Side-chain choices in a nanobody against a DUF985 protein

The surface covered by this nanobody was made largely of beta strands, bordered by loops and a short stretch of helix, and it mixed aromatic and charged side chains. It belonged to a DUF985 domain-containing protein from Pseudomonadota.

Target sequence: MNNSEKLIKKLQMTPHPEGGHFKESYRDKNISLIYYLLKKNEKSHWHRLTKNEILHFYDGDPLIVSLSKNGIDMHKIILNNSEDQLSHFVVNSGTWFSMETKGEYSLIGCTVSPPFDYNDFELAPKKWEPKKS

Starting nanobody: QWQLVESGGGLVQAGGSLRLSCTASGRSSSILMDGWYRQTAGNEREWVAFIASRGKTTYADSVKGRFTISRDNAKNTVYLQMNSLKPEDTAVYYCARFVLDEERPGVDTYWGQGTPVTVSS

Computed backbone of the complex, before any changes:
């Protein structure tokens, strides 16, 4: 069993509609928090929330986050625990984003405040992507 | 604390329909979401559909327009109506219930044991 499979089992993670695996580990009236894991060849498909979401890098290979505020222009950031890269990032409400690992897996936390509700979540069609800038 | 039992699977020809049921029994608690997943041999479980506590439904692209998730709260039952079935829909179908833990922060997920669906060409 490789490291990502061990983590999925240990954390009791479930496949997510956007892709990858998640486990909601904390929720109260103010905040919700999940573990989120992406394996090689998996993607967090383009989606957006009507709330801010904080991405926290925990473990594994660097994570590419692709972002588009307007659905037209796209830019990328990398999350990592290296001194040269960000270890967390706030995705503002309404921003489209997609994620993929640069290697075998990436494990992150995702914090949403006020707490995540499925009414806040919009998944783009599978083949949709922002227009080229 | 929740027991989920799926039913309604079976063998059906391509183009046909099946209705899956997931009957839940357990103590009262805050239910966040119910869903259906499916799994083929040698692969990980694949998300199919969710229904949120307030009724919003979401579907995987591969099943949009063909599958409908619904819930009857009086019967504590979640349904998956599967129309226009294709051979690639062949899988074991699992229902899942996501529940807020009353004693500690977090969300627990409960699974049924699965109901097999085979779609012949």
């Amino acid at each position: 069993m490789n490291n990502s499979e061990k983590l999925i089992k240990k954390l009791q993670m479930t496949p997510h509609p956007e892709g990858g695996h998640f486990k909601e580990s904390y929720r109260d009236k103010n905040i919700s928090l999940i573990y989120y894991l992406l394996k090689k060849n998996e993607k967090s498909h383009w989606h957006r929330l009507t709330k801010n979401e904080i991405l926290h890098f925990y473990d594994g290979d660097p994570l590419i986050v692709s972002l588009s505020k307007n659905g037209i222009d796209m830019h990328k950031i990398i999350l990592n625990n290296s001194e040269d890269q960000l270890s967390h990032f706030v995705v503002n409400s309404g921003t489209w984003f997609s994620m993929e690992t640069k290697g075998e897996y990436s494990l992150i936390g995702c914090t949403v405040s006020p707490p995540f509700d499925y009414n806040d979540f919009e998944l783009a069609p599978k083949k949709w992507e922002p227009k080229k800038s | 604390q929740w027991q989920l039992v799926e039913s309604g699977g079976g063998l059906v020809q391509a183009g046909g329909s099946l209705r899956l049921s997931c009957t839940a029994s357990g103590r009262s608690s805050s239910i966040l979401m119910d869903g259906w997943y499916r799994q083929t041999a040698g692969n990980e479980r694949e998300w199919v559909a969710f229904i949120a506590s307030r009724g919003k439904t979401t579907y995987a692209d591969s099943v949009k327009g063909r599958f409908t998730i619904s819930r009857d709260n009086a019967k504590n039952t979640v349904y998956l109506q599967m129309n226009s079935l294709k051979p690639e829909d062949t899988a074991v179908y699992y229902c899942a219930r996501f529940v807020l833990d009353e004693e500690r922060p977090g969300v627990d997920t409960y699974w049924g044991q699965g109901t097999p669906v085979t779609v012949s060409s």

All structures and binding effects described here were predicted rather than measured, and may be mistaken. Residues are numbered sequentially along each chain, without an antibody numbering scheme.

The substitution T58F, in the binder's CDR2, ranked higher than the starting design. The start had no reliably modelled binding position, so the role of the threonine was unknown. The new phenylalanine rested against Y118 and F121 of the target. A large nonpolar ring suits such aromatic neighbours, and it probably helped settle the nanobody on this patch. This variant became the current lead.

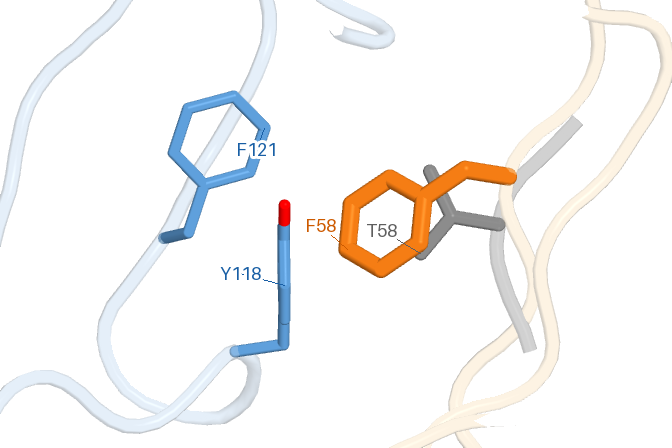
T58F beside target Y118 and F121, with the old side chain in gray, the new one in orange and target residues in blue. Dashes in these pictures mark polar contacts in a single prediction; the description keeps to bonds found in a majority of the models.

With G106L in CDR3, the ranking stayed about the same. The glycine had only grazed the target strand from E24 to R27. Leucine packed against target S25, and the neighbouring binder residue P105 gained a main-chain hydrogen bond with the backbone of target R27. These added contacts brought no clear benefit, and glycine was retained.

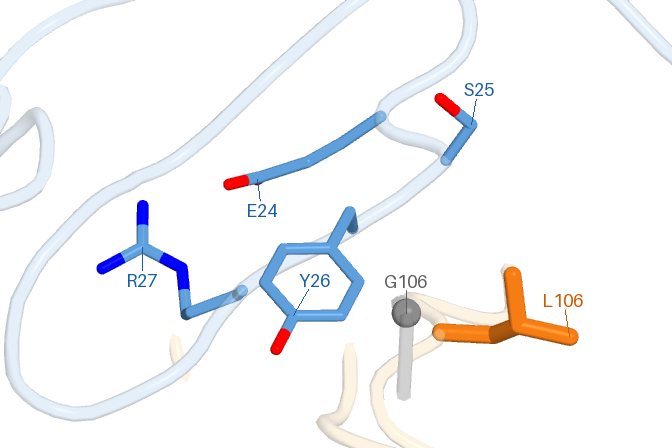
G106L with target E24, S25, Y26 and R27.

In CDR1, L32Q also ranked level with the current lead. Leucine had lain against target R27, whereas glutamine formed a hydrogen bond to target E24. Nonpolar packing was apparently exchanged for a polar contact of similar worth, and the substitution was not kept.

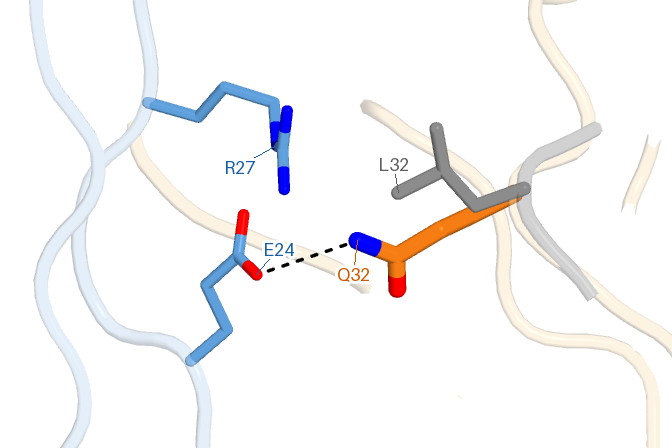
L32Q with target E24 and R27.

The CDR3 substitution L100H improved the modelled interface greatly. Like leucine, histidine packed against target R27, but it also made a hydrogen bond to that residue's backbone. Binder P105 gained its main-chain bond with the same arginine. Histidine offers both a flat face and polar ring nitrogens, a combination that may have seated the loop more precisely along the strand. The variant, carrying T58F and L100H, became the current lead.

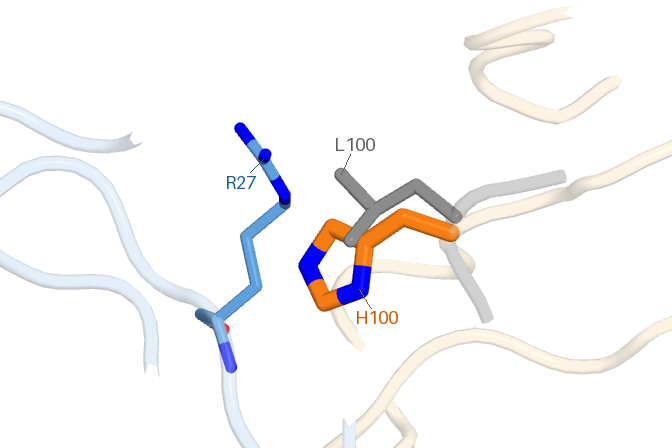
L100H with target R27.

When F98V was made in CDR3, the modelled interface deteriorated sharply. Phenylalanine had met the ring of target F22, while the shorter valine found no lasting partner. Binder H100 and P105 lost their hydrogen bonds to the backbone of target R27. Binder V107 lost its backbone bond to target K23, although it now leaned on target R27. The aromatic contact therefore seemed to support the placement of much of CDR3, and F98 stayed.

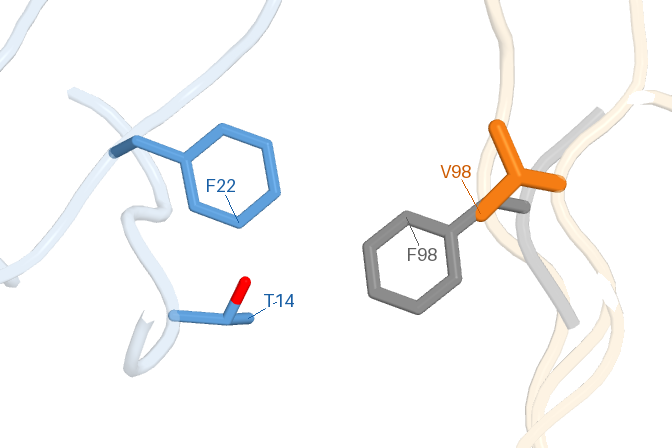
F98V with target T14 and F22.

The CDR1 variant M33F ranked neither clearly higher nor lower than the current lead. Methionine had contacted target Y118, and phenylalanine reached target F22 as well. There was evidently room for a ring, but the wider contact gave no predicted advantage, so it was not carried forward.

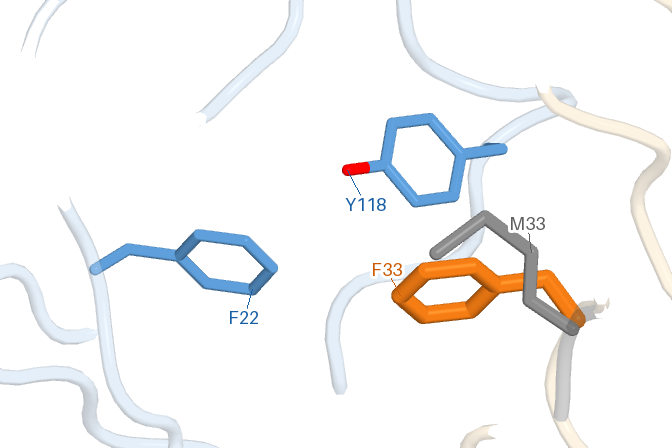
M33F with target F22 and Y118.

Near the end of CDR3, T109D left the ranking essentially unchanged. Threonine had brushed target T14, while aspartate formed a salt bridge with target K23. Charged groups must give up some water in order to pair, which may have cancelled the gain. The current lead remained as it was.

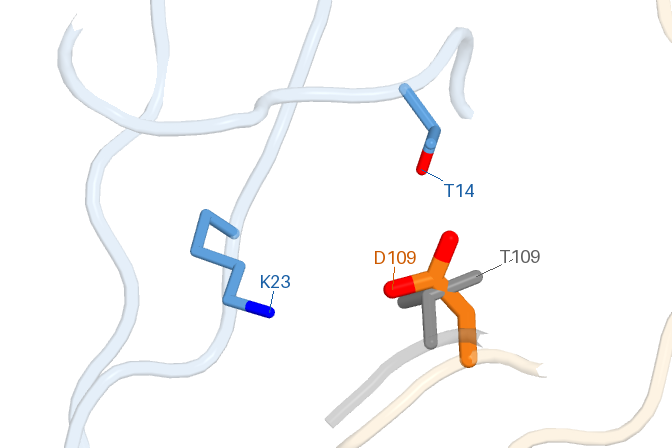
T109D with target T14 and K23.

F50L, in CDR2, likewise ranked about even with the current lead. Phenylalanine had touched target P17 and Y118, and leucine held only Y118. In the binder's framework, Y37 lost its hydrogen bond to the backbone of target P15, and E44 lost its bond to target H21. The contacts did not explain why these losses cost so little. F50 was retained.

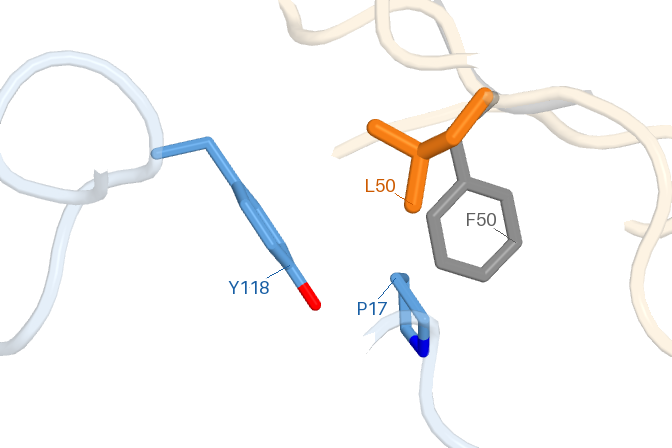
F50L with target P17 and Y118.

The variant with L32P in CDR1 ranked lower. The leucine's packing against target R27 disappeared, proline made no persistent contact, and binder E44 lost its hydrogen bond to target H21. That bond had also gone in F50L without an evident penalty, so it was an unlikely sole cause. More plausibly, proline failed to supply a replacement contact as glutamine had, and its ring may have distorted the loop. The substitution was dropped.

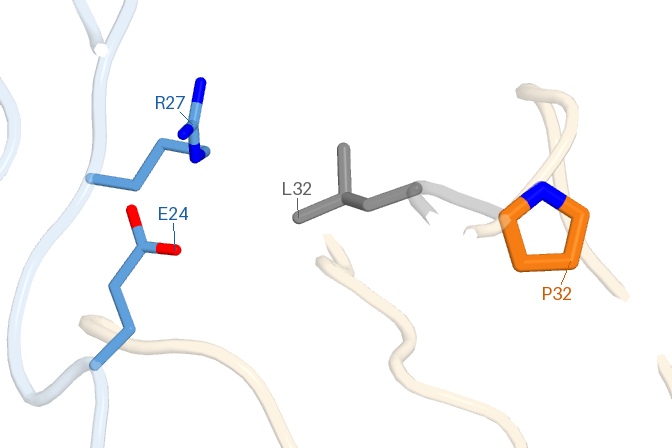
L32P with target E24 and R27.

H100Y, in CDR3, ranked far lower than the current lead. Tyrosine packed against target R27 and D28, and binder V107 gained contact with target R27, but the histidine's hydrogen bond to the target backbone was gone. So were the main-chain bond from binder P105 to target R27 and the salt bridge from binder R54 to target D117. Leucine, histidine and tyrosine could all pack here, which suggested that histidine's advantage lay in its compact size and the placement of its polar atoms. It was kept.

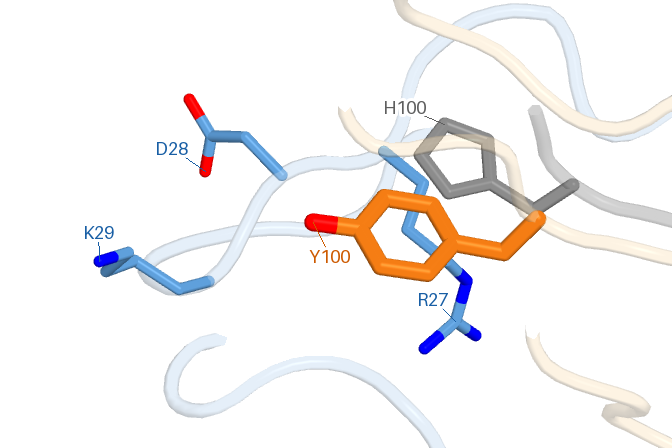
H100Y with target R27, D28 and K29.

The CDR3 substitution V107Y made the modelled interface deteriorate severely. Valine had packed against target E24, while its backbone bonded to target K23 and to the main chain of E24. Tyrosine spread over target F22, K23 and E24 and made different hydrogen bonds with E24, but the main-chain pairing and the bond to K23 were lost. The bulky ring probably pushed the loop out of alignment with the strand. Valine remained.

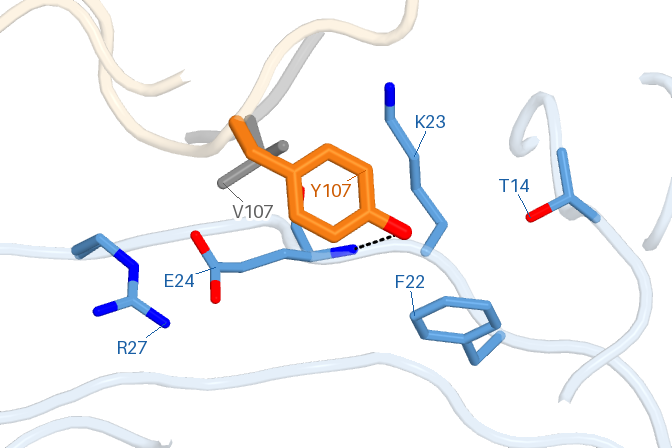
V107Y with target T14, F22, K23, E24 and R27.

With G106T in CDR3, the design ranked lower. Where glycine had skimmed target E24 to R27, threonine made only a glancing contact with S25. Next door, binder V107 gained packing against target R27 but lost its main-chain bond with target E24. Because leucine had been tolerated, size alone was a poor explanation. Threonine branches close to the backbone and may have disfavoured the local loop shape. It was not kept.

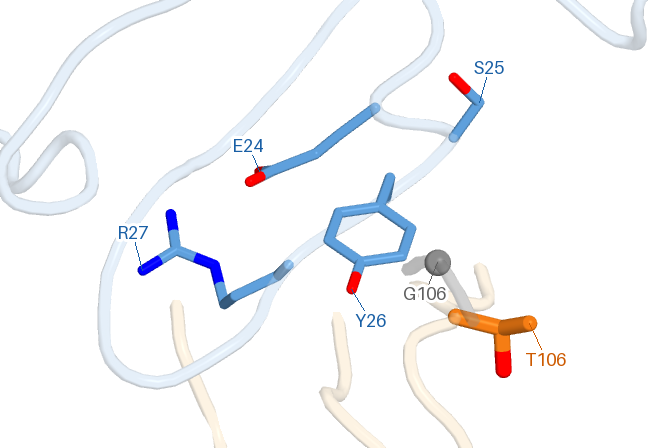
G106T with target E24, S25, Y26 and R27.

T109P, in CDR3, improved the modelled interface. Threonine had scarcely reached target T14, and proline lay only lightly against target T14 and K23. The gains appeared nearby, where binder F98 now packed against target T14 and binder D108 formed a salt bridge with target K23. Proline restricts the backbone and may have held these residues in useful positions. Since a bridge to the same lysine had not helped in T109D, loop shape seemed the likelier explanation. T109P joined T58F and L100H in the current lead.

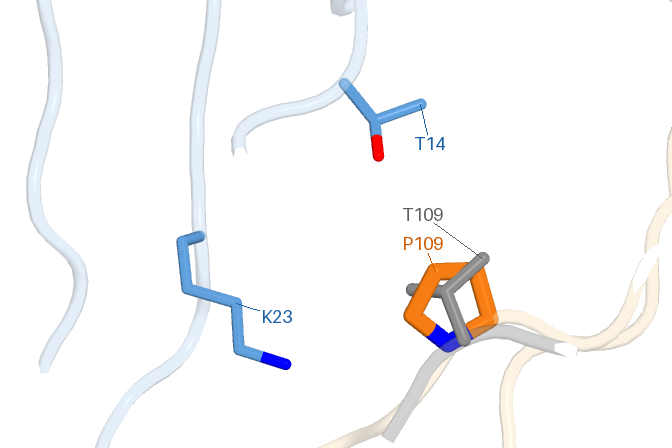
T109P with target T14 and K23.

In CDR1, M33A ranked higher than this lead. Alanine kept the contact that methionine had made with target Y118, and binder A52 in CDR2 now packed against that tyrosine too. A small side chain may have let the target ring nestle between the loops, an opening that neither methionine nor phenylalanine would have offered. M33A was added to the current lead.

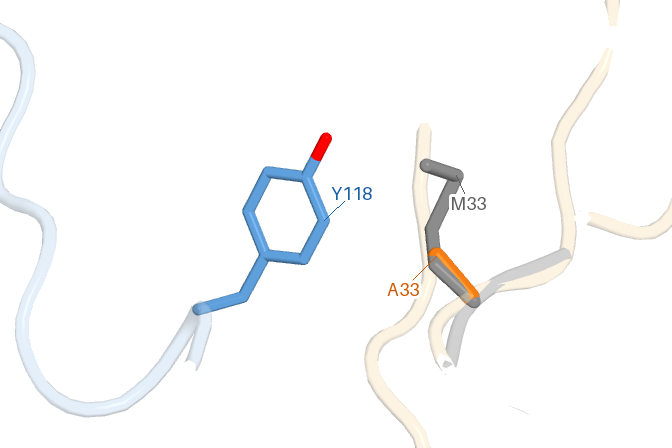
M33A with target Y118.

The CDR3 variant G106R ranked far lower. In place of glycine's faint contacts along the strand, arginine brought a positive charge close to target K23, and binder V107 lost its backbone hydrogen bond to that lysine. New packing of binder P105 against target Y26, and of binder V107 against target R27, did not compensate. Charge repulsion was a likely reason that arginine fared so poorly where neutral leucine had been tolerated. Glycine stayed.

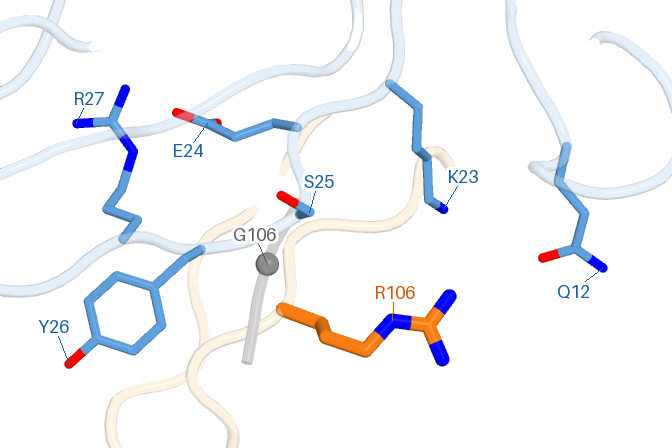
G106R with target Q12, K23, E24, S25, Y26 and R27.

The best design of the series combined M33A, T58F, L100H and T109P. It ranked far higher than the start, and its interface was predicted with confidence.

Final nanobody: QWQLVESGGGLVQAGGSLRLSCTASGRSSSILADGWYRQTAGNEREWVAFIASRGKTFYADSVKGRFTISRDNAKNTVYLQMNSLKPEDTAVYYCARFVHDEERPGVDPYWGQGTPVTVSS

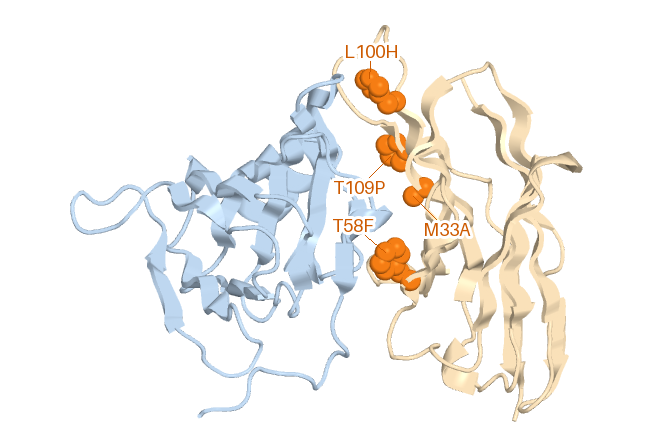
The whole final complex, with the target in pale blue, the binder in pale orange and the side chains that differ from the start as orange spheres.

Taken together, the predictions favored a binder that fitted closely around target Y118 and laid CDR3 along the target strand from F22 to R27. Around the tyrosine, they favored an aromatic ring at binder position 58 and a small side chain at 33, supported by A52 and by phenylalanine or leucine at 50. Along the strand, they favored the binder's aromatic F98, polar H100 and compact V107, with P105 and V107 bonded to the target's main chain. Proline was preferred at binder position 109, next to the salt bridge from D108 to target K23, while leucine or glutamine served at 32.

Other contacts in the final model were never tested by substitution. Binder Y37, W47 and W111 covered target T14, P15 and P17. Binder E44 and R54 formed salt bridges with target K39 and D117, respectively, and binder K56 and D61 bonded to the target backbone at F121 and K126.

The binder changes to avoid, according to the predictions, were shrinking F98 to valine, placing tyrosine at 100 or 107, placing proline at 32, and replacing G106 with threonine or with a positive charge near target K23. On this surface, the models favored preserving the backbone hydrogen bonds of CDR3 over adding side-chain contact at their expense.